Biochemist: The target is the ferric uptake regulation protein from Myxococcia.

Target sequence: MAHEAELKALTGYLEKNHLKQTKQRELILHSFLAANRHLTSEDLYQTVREEYPNIGYTTVYRTMKLLVEAGLAAERHFDDGITRYEVEQGHHDHLVCIECGKIQEFGSSEIEEIQNEIARRHSFRIKRHRHELYGHCSSCQDEAP

Starting binder: RNFEFEINGKIITAKEIAAAKDNYYSVERDEDGNVELIDVVYDNNLYFFEMVDGKLILTTSVPDFTLEEYKKKFGVQ

The predicted pose of the binder on its target:
């Protein structure tokens, strides 16, 4: 029963958008969630093909993009041109240290309320959001000249 | 076959896509030969379409994705 909620979420997203659930999509989702780390689509492809050797790279790549649209994965860019995916944790809010590159996740219901009110005033439906705040972590503050 | 793709609220045909050198589409078929998936590179964006009940449905897109990048990433399969 591992990842039952995520599988239901994917299935619901596909049905809402008139798309079909496939065994390949289920396998890729399962492998992605089980890895529970930042992966490229290439990394995930190598993992999935160990159990499903006939899987195509294009299938893995497009499934990862689909998972992002469904709110189950988040895209991250650590270096130019390299996209990595992580499991969506409900919030995309990060404190990013510009010195050492450490990332700390944060969440605030107050920020969420403000976002929703702004969207309501503009008749806008929020699909997802991302807040990234750049600065210095405690360790790098101690070392700043 | 002249497939029709809805991109940004406009219908773009496969013939229109093939007419420009920097555009491209690739058709994937199932074991029975039926169209299953179509990748479209159009105006330096990548669009993924799926055939569902005789209609092509956009599943997702990747902005700022050239034909050269497509060939590099997917052309060796």
């Amino acid at each position: 029963m591992a990842h039952e909620a995520e599988l239901k979420a994917l299935t619901g997203y596909l049905e809402k958008n008139h798309l079909k659930q496939t065994k390949q999509r289920e396998l890729i989702l399962h492998s992605f969630l089980a890895a529970n780390r930042h992966l490229t689509s290439e990394d995930l492809y190598q993992t999935v093909r160990e159990e499903y050797p006939n899987i195509g790279y294009t299938t893995v790549y497009r499934t990862m993009k689909l998972l992002v649209e469904a709110g189950l994965a988040a895209e991250r860019h650590f270096d130019d041109g390299i996209t990595r995916y992580e499991v969506e944790q409900g919030h995309h809010d990060h404190l990013v240290c510009i010195e050492c590159g450490k990332i700390q996740e944060f969440g605030s219901s107050e920020i969420e309320e403000i976002q929703n009110e702004i969207a309501r005033r503009h008749s806008f439906r929020i699909k997802r959001h991302r807040h990234e705040l750049y600065g210095h972590c405690s360790s790098c503050q101690d070392e700043a000249p | 076959r002249n497939f029709e793709f809805e991109i940004n609220g406009k219908i773009i045909t496969a013939k229109e896509i093939a007419a420009a050198k920097d555009n491209y589409y690739s058709v994937e078929r199932d074991e029975d030969g039926n169209v299953e998936l179509i990748d479209v590179v159009y105006d330096n964006n990548l669009y993924f379409f799926e055939m569902v009940d005789g209609k092509l449905i956009l599943t997702t897109s990747v902005p700022d994705f050239t034909l050269e990048e497509y060939k590099k990433k997917f052309g060796v399969q």

Structural biologist: The structures are computer models, and every effect on binding is predicted from them, not measured.

Biochemist: Do phenylalanine 49 to isoleucine and glutamate 50 to glutamine together damage the starting binder?

Structural biologist: They do; predicted binding suffers badly. In the binder's fifth strand, Phe49 originally makes a backbone hydrogen bond to target Arg62, while Glu50 rests against target Leu19 and forms a salt bridge with Arg25. The mutant has no reliable pose. Losing the charge may matter, but the edits can't be separated.

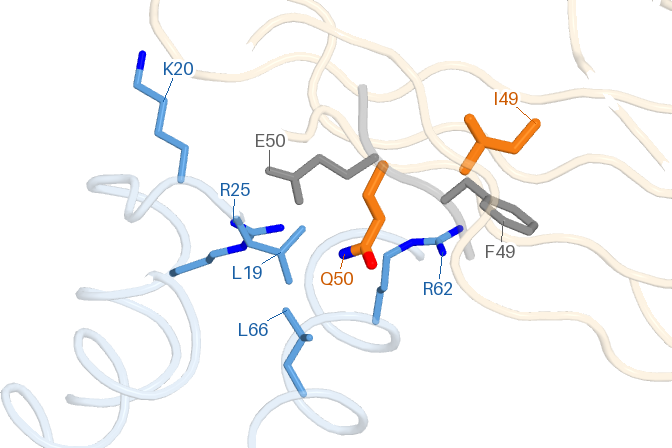
Phenylalanine 49 to isoleucine and glutamate 50 to glutamine near target Leu19, Arg25 and Arg62, with old side chains gray, new ones orange and target residues blue. These views use one predicted model apiece and draw its polar contacts as dashes; only those that persist from model to model count as bonds in the text.

Biochemist: What does threonine 60 to valine do to affinity?

Structural biologist: Raises it, in the model. On the sixth strand, Thr60 touches target Lys65; valine also reaches Leu66 and Glu69. Swapping a hydroxyl for a methyl probably suits the hydrocarbon parts of those helical residues. This becomes the incumbent, our best so far and the base for further edits.

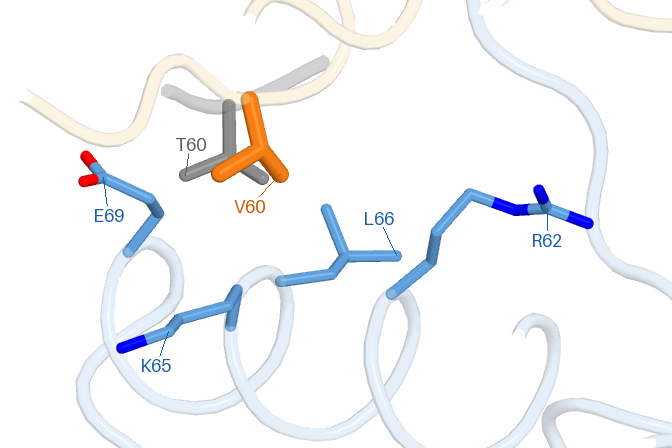
Threonine 60 to valine beside target Lys65, Leu66 and Glu69.

Biochemist: How would you describe the impact of valine 62 to glycine with phenylalanine 74 to glycine?

Structural biologist: Very negative, the prediction says. Binder Val62 lies against target Lys65, and Phe74, on the binder's second helix, against target Tyr57, Thr58 and Tyr61. Gly62 only grazes the target, and Gly74 makes no lasting contact. New contacts elsewhere apparently can't replace that packing.

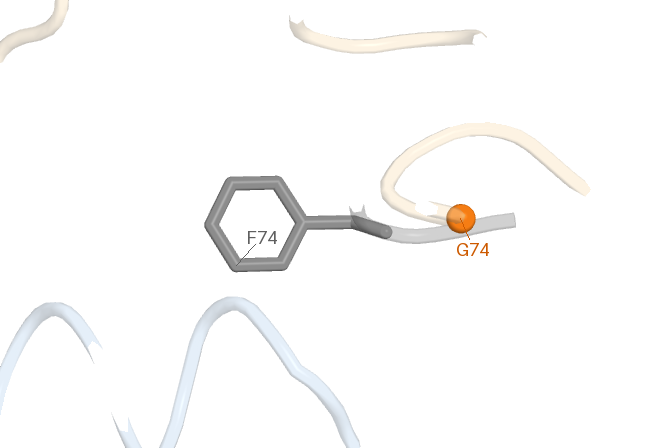
Phenylalanine 74 to glycine, with the old binder overlaid on the new pose and no target residue near enough to draw.

Biochemist: Does phenylalanine 48 to lysine make a better or worse binder?

Structural biologist: A far worse one, as modelled. The fifth-strand ring packs against target Tyr61 and Arg62; with lysine, no convincing complex forms. Losing the ring and putting positive charge near arginine could both hurt.

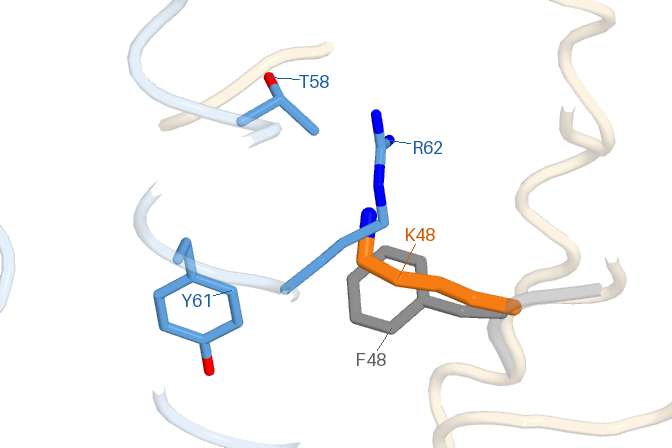
Phenylalanine 48 to lysine, overlaid on the earlier pose beside target Tyr61 and Arg62.

Biochemist: Assess whether aspartate 39 to tyrosine with valine 52 to threonine damages binding.

Structural biologist: It does, severely, in the prediction. Binder Asp39, on the fourth strand, pairs with target Arg62, and Val52 leans on target Lys20. Removing the charge and adding a hydroxyl leaves the pose uncertain; either could be responsible.

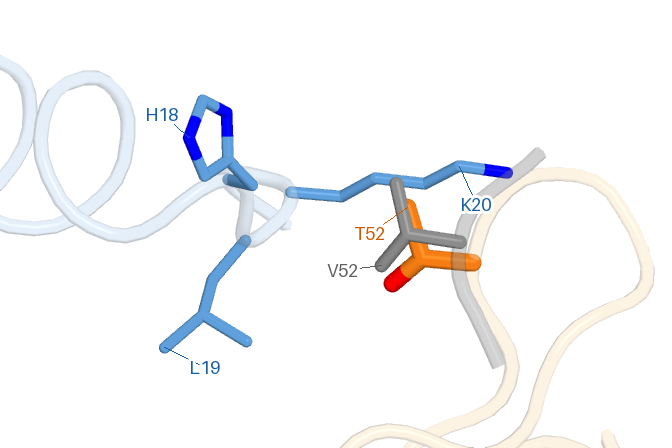
Valine 52 to threonine near target His18, Leu19 and Lys20.

Biochemist: Tell me what phenylalanine 48 to glutamate does to affinity.

Structural biologist: Lowers the predicted affinity sharply. The incumbent's packing on target Tyr61 and Arg62 gives way to no dependable pose. Both charges fail here, suggesting the ring itself matters.

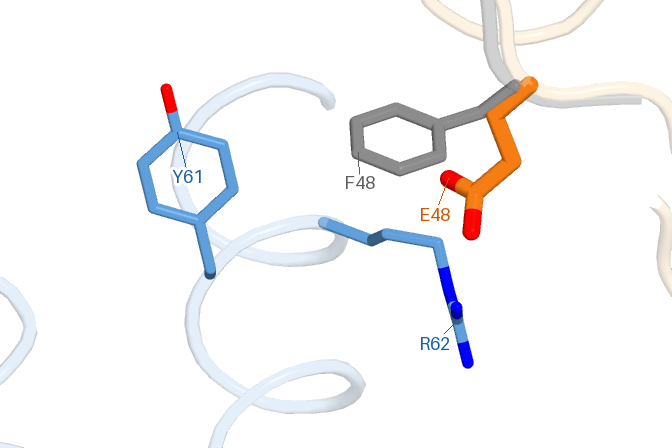
Phenylalanine 48 to glutamate, overlaid on the earlier pose beside target Tyr61 and Arg62.

Biochemist: What is the impact of glutamate 50 to glutamine with phenylalanine 74 to tyrosine?

Structural biologist: Strongly negative, most likely. The model can't place this mutant confidently. Glutamine removes the charge facing target Arg25, while tyrosine adds a hydroxyl by target Tyr57, Thr58 and Tyr61. Gln50 recurs, but neither edit is isolated.

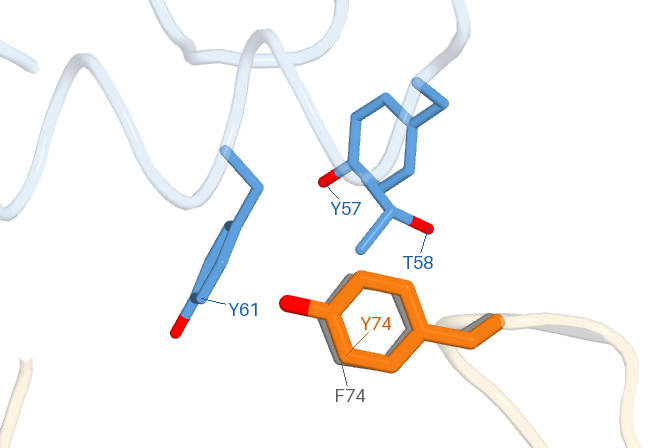
Phenylalanine 74 to tyrosine, overlaid on the earlier pose beside target Tyr57, Thr58 and Tyr61.

Biochemist: Is the binder better or worse with phenylalanine 48 to isoleucine?

Structural biologist: Much worse, by prediction, with no settled pose. Isoleucine is hydrophobic, but its branched shape presumably can't replace a flat ring against target Tyr61 and Arg62.

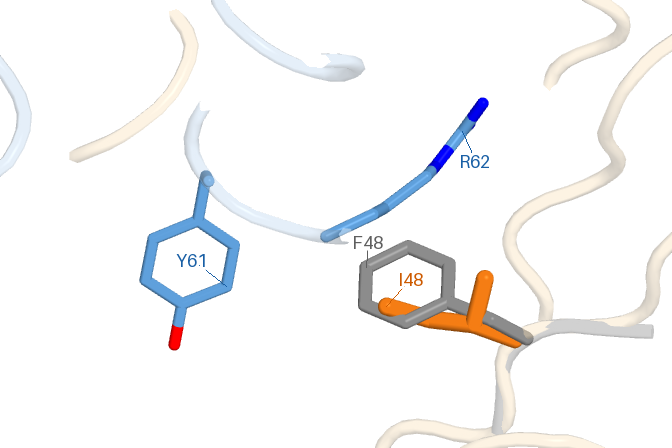
Phenylalanine 48 to isoleucine beside target Tyr61 and Arg62.

Biochemist: Does glutamate 50 to arginine damage binding?

Structural biologist: It does; computed binding suffers greatly, and no credible pose remains. Glutamate's salt-bridge partner, target Arg25, would now face another positive charge, so repulsion is plausible.

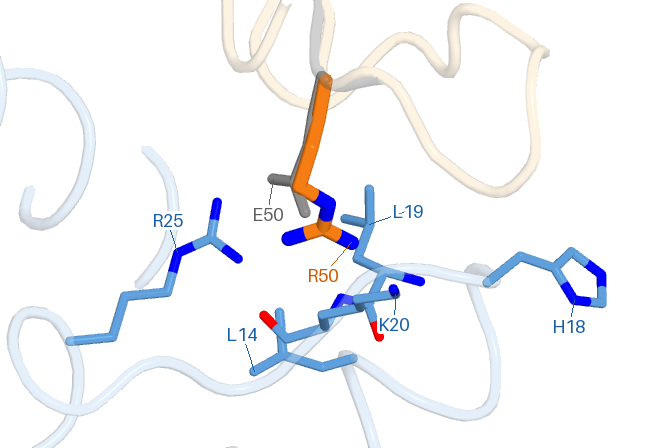
Glutamate 50 to arginine, overlaid on the earlier pose near target Leu19, Lys20 and Arg25.

Biochemist: What does valine 60 to tyrosine do to affinity?

Structural biologist: Lowers it steeply, in the model. Valine nestles among target Lys65, Leu66 and Glu69, whereas tyrosine yields no trustworthy pose. The ring is probably too bulky.

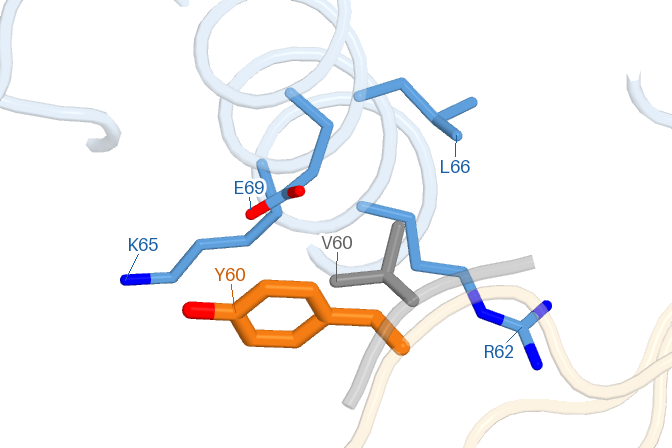
Valine 60 to tyrosine beside target Lys65, Leu66 and Glu69.

Biochemist: Describe the impact of phenylalanine 48 to tyrosine with glutamate 50 to aspartate.

Structural biologist: Heavily negative, as predicted, and the docking is uncertain. The added hydroxyl might disturb packing on target Tyr61 and Arg62, or the shorter acid might miss target Arg25. The pair doesn't tell us which.

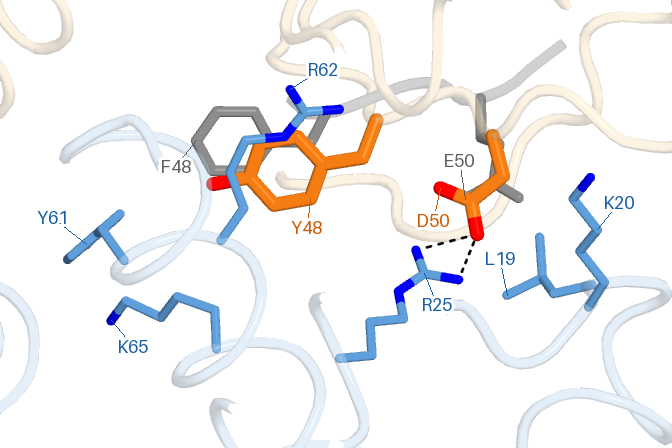
Phenylalanine 48 to tyrosine and glutamate 50 to aspartate near target Arg25, Tyr61 and Arg62.

Biochemist: Does glutamate 50 to lysine give a better or worse binder?

Structural biologist: A far worse predicted binder, without a reliable pose. Like arginine, lysine reverses the charge facing target Arg25, reinforcing the case for an acid there.

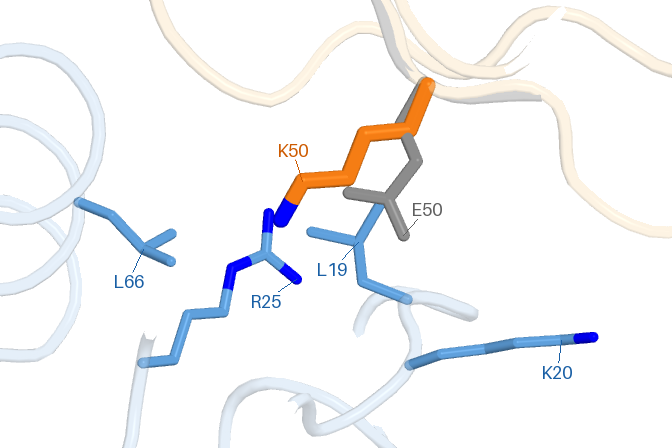
Glutamate 50 to lysine, overlaid on the earlier pose near target Leu19, Lys20 and Arg25.

Biochemist: Assess whether valine 60 to isoleucine damages binding.

Structural biologist: It does; modelled binding suffers, though less than with tyrosine. Isoleucine still touches target Lys65, Leu66 and Glu69, but binder Val52 loses target Lys20. Perhaps the extra carbon nudges the binder aside.

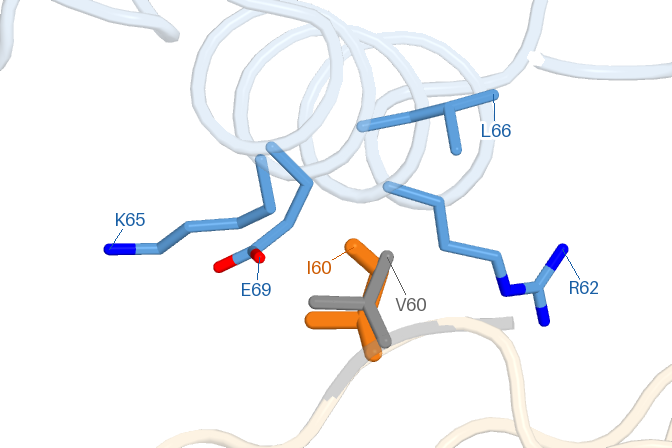
Valine 60 to isoleucine beside target Lys65, Leu66 and Glu69.

Biochemist: What do aspartate 53 to isoleucine and phenylalanine 65 to threonine do to affinity?

Structural biologist: Lower it greatly, by prediction. Both sit in binder loops: Asp53 forms a salt bridge with target Lys20, and Phe65 just brushes target Tyr61. The mutant has no clear pose. I suspect the lost charge, though Phe65 could support the fold.

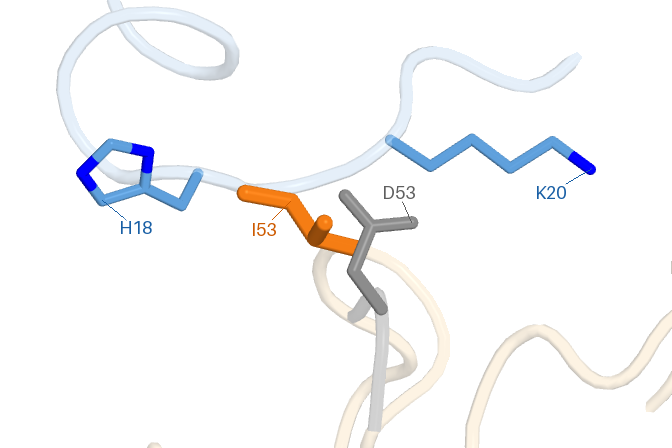
Aspartate 53 to isoleucine near target His18 and Lys20.

Biochemist: How would you describe the impact of phenylalanine 48 to methionine?

Structural biologist: Negative, most likely, though milder than the other replacements here. Methionine keeps the modelled packing on target Tyr61 and Arg62, and binder Phe49 gains a backbone hydrogen bond to that arginine. But binder Val60 loses target Leu66, and binder Val62 loses target Lys65. A flexible chain seems only a partial substitute for the ring.

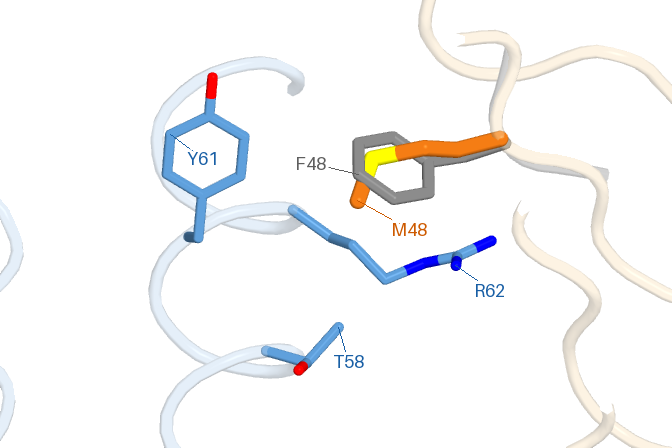
Phenylalanine 48 to methionine beside target Thr58, Tyr61 and Arg62.

Biochemist: Does leucine 37 to tyrosine make a better or worse binder?

Structural biologist: A better one, as computed, and the new incumbent. Both residues pack against target Arg62 from the fourth strand, and binder Val60 loses target Leu66, so the contacts alone don't explain it. An aromatic face may suit arginine's flat, charged end.

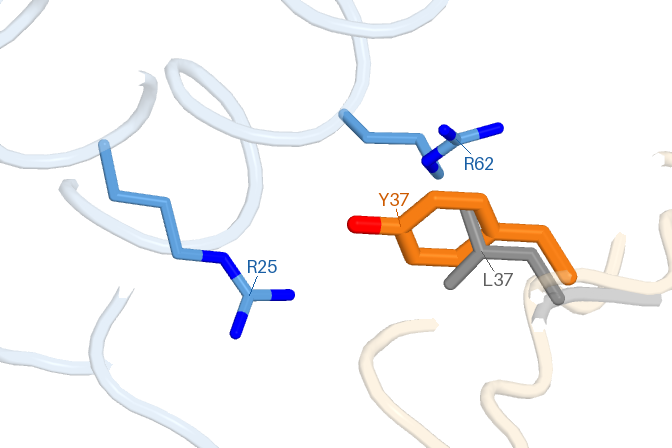
Leucine 37 to tyrosine near target Arg25 and Arg62.

Biochemist: Does tyrosine 37 to lysine with valine 60 to alanine damage binding?

Structural biologist: It does; predicted binding suffers. Lys37 still touches target Arg62 but brings a like charge close. Ala60 keeps target Lys65 and loses Glu69. Binder Thr59 gains packing on target Leu19, while binder Glu50 loses a hydrogen bond to target Lys20's backbone. Either edit could be costly.

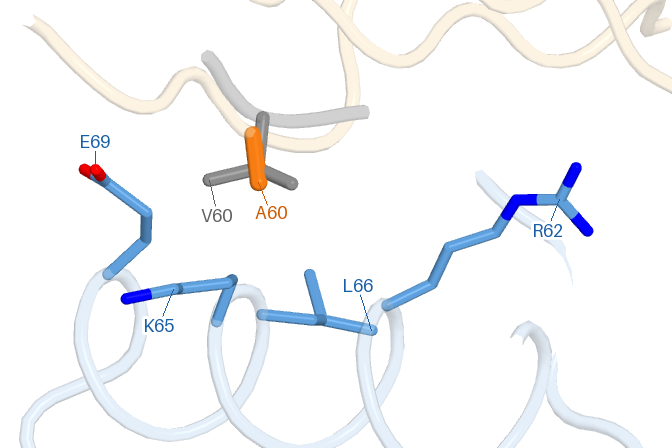
Valine 60 to alanine near target Lys65, Leu66 and Glu69.

Biochemist: Tell me what asparagine 45 to aspartate with threonine 59 to isoleucine does to affinity.

Structural biologist: Raises the predicted affinity, so both edits are kept. Binder position 45 has no persistent target contact either way. On the sixth strand, Thr59 only skims target Leu19, Arg25 and Leu66, whereas isoleucine packs against Leu66. Binder Glu50 also gains packing on target Lys20. The hydrophobic contact is a plausible cause, but neither edit appears alone.

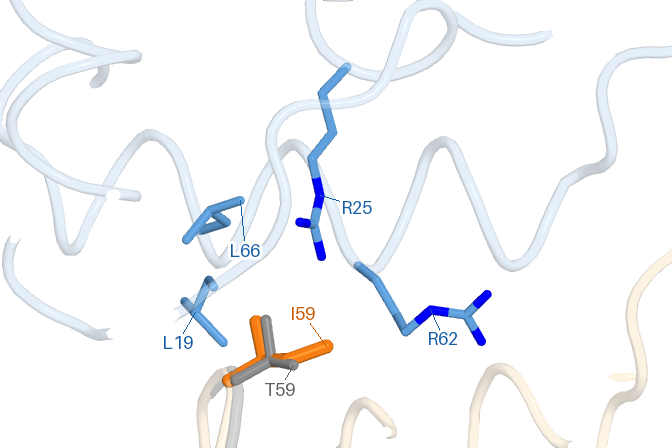
Threonine 59 to isoleucine near target Leu19, Arg25 and Leu66.

Biochemist: Which design is best overall?

Structural biologist: That one, carrying Tyr37, Asp45, Ile59 and Val60. It is predicted to bind far better than the start, with a confidently modelled interface.

Its sequence: RNFEFEINGKIITAKEIAAAKDNYYSVERDEDGNVEYIDVVYDNDLYFFEMVDGKLILIVSVPDFTLEEYKKKFGVQ

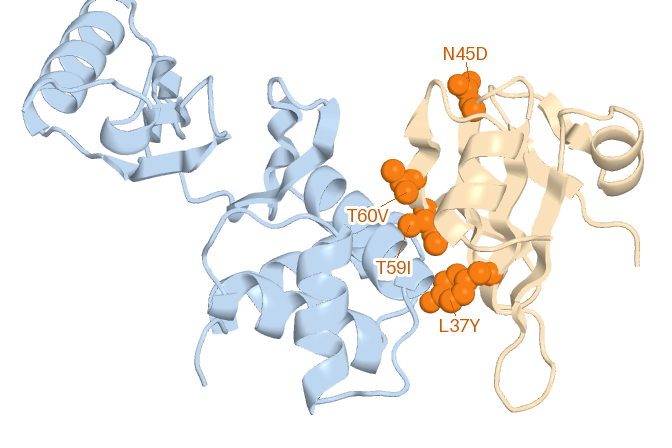
The final complex, with the target pale blue, the binder pale orange and side chains that differ from the start as orange spheres.

Biochemist: What does this target want from a binder?

Structural biologist: The predictions favor aromatic rings and acids around target Arg62: binder Phe48 and Tyr37 pack against it, while Glu28 and Asp39 form salt bridges. They also favor glutamate at binder position 50, facing target Arg25.

Target Lys65, Leu66 and Glu69 suit modest hydrophobic side chains: valine at binder position 60 and, less certainly, Ile59 and Val62. Binder Phe74 covers target Tyr57, Thr58 and Tyr61, with binder Lys73 pairing with target Glu42. Binder Met51, Val52 and Ile57 hold the target's Leu19–Lys20 loop.

The predictions argue against replacing binder Phe48, putting positive charge at 50, or going larger than valine at 60. Stripping Val62 and Phe74, removing Asp39 or Asp53, and placing lysine at 37 also look risky, though that evidence comes only from paired edits.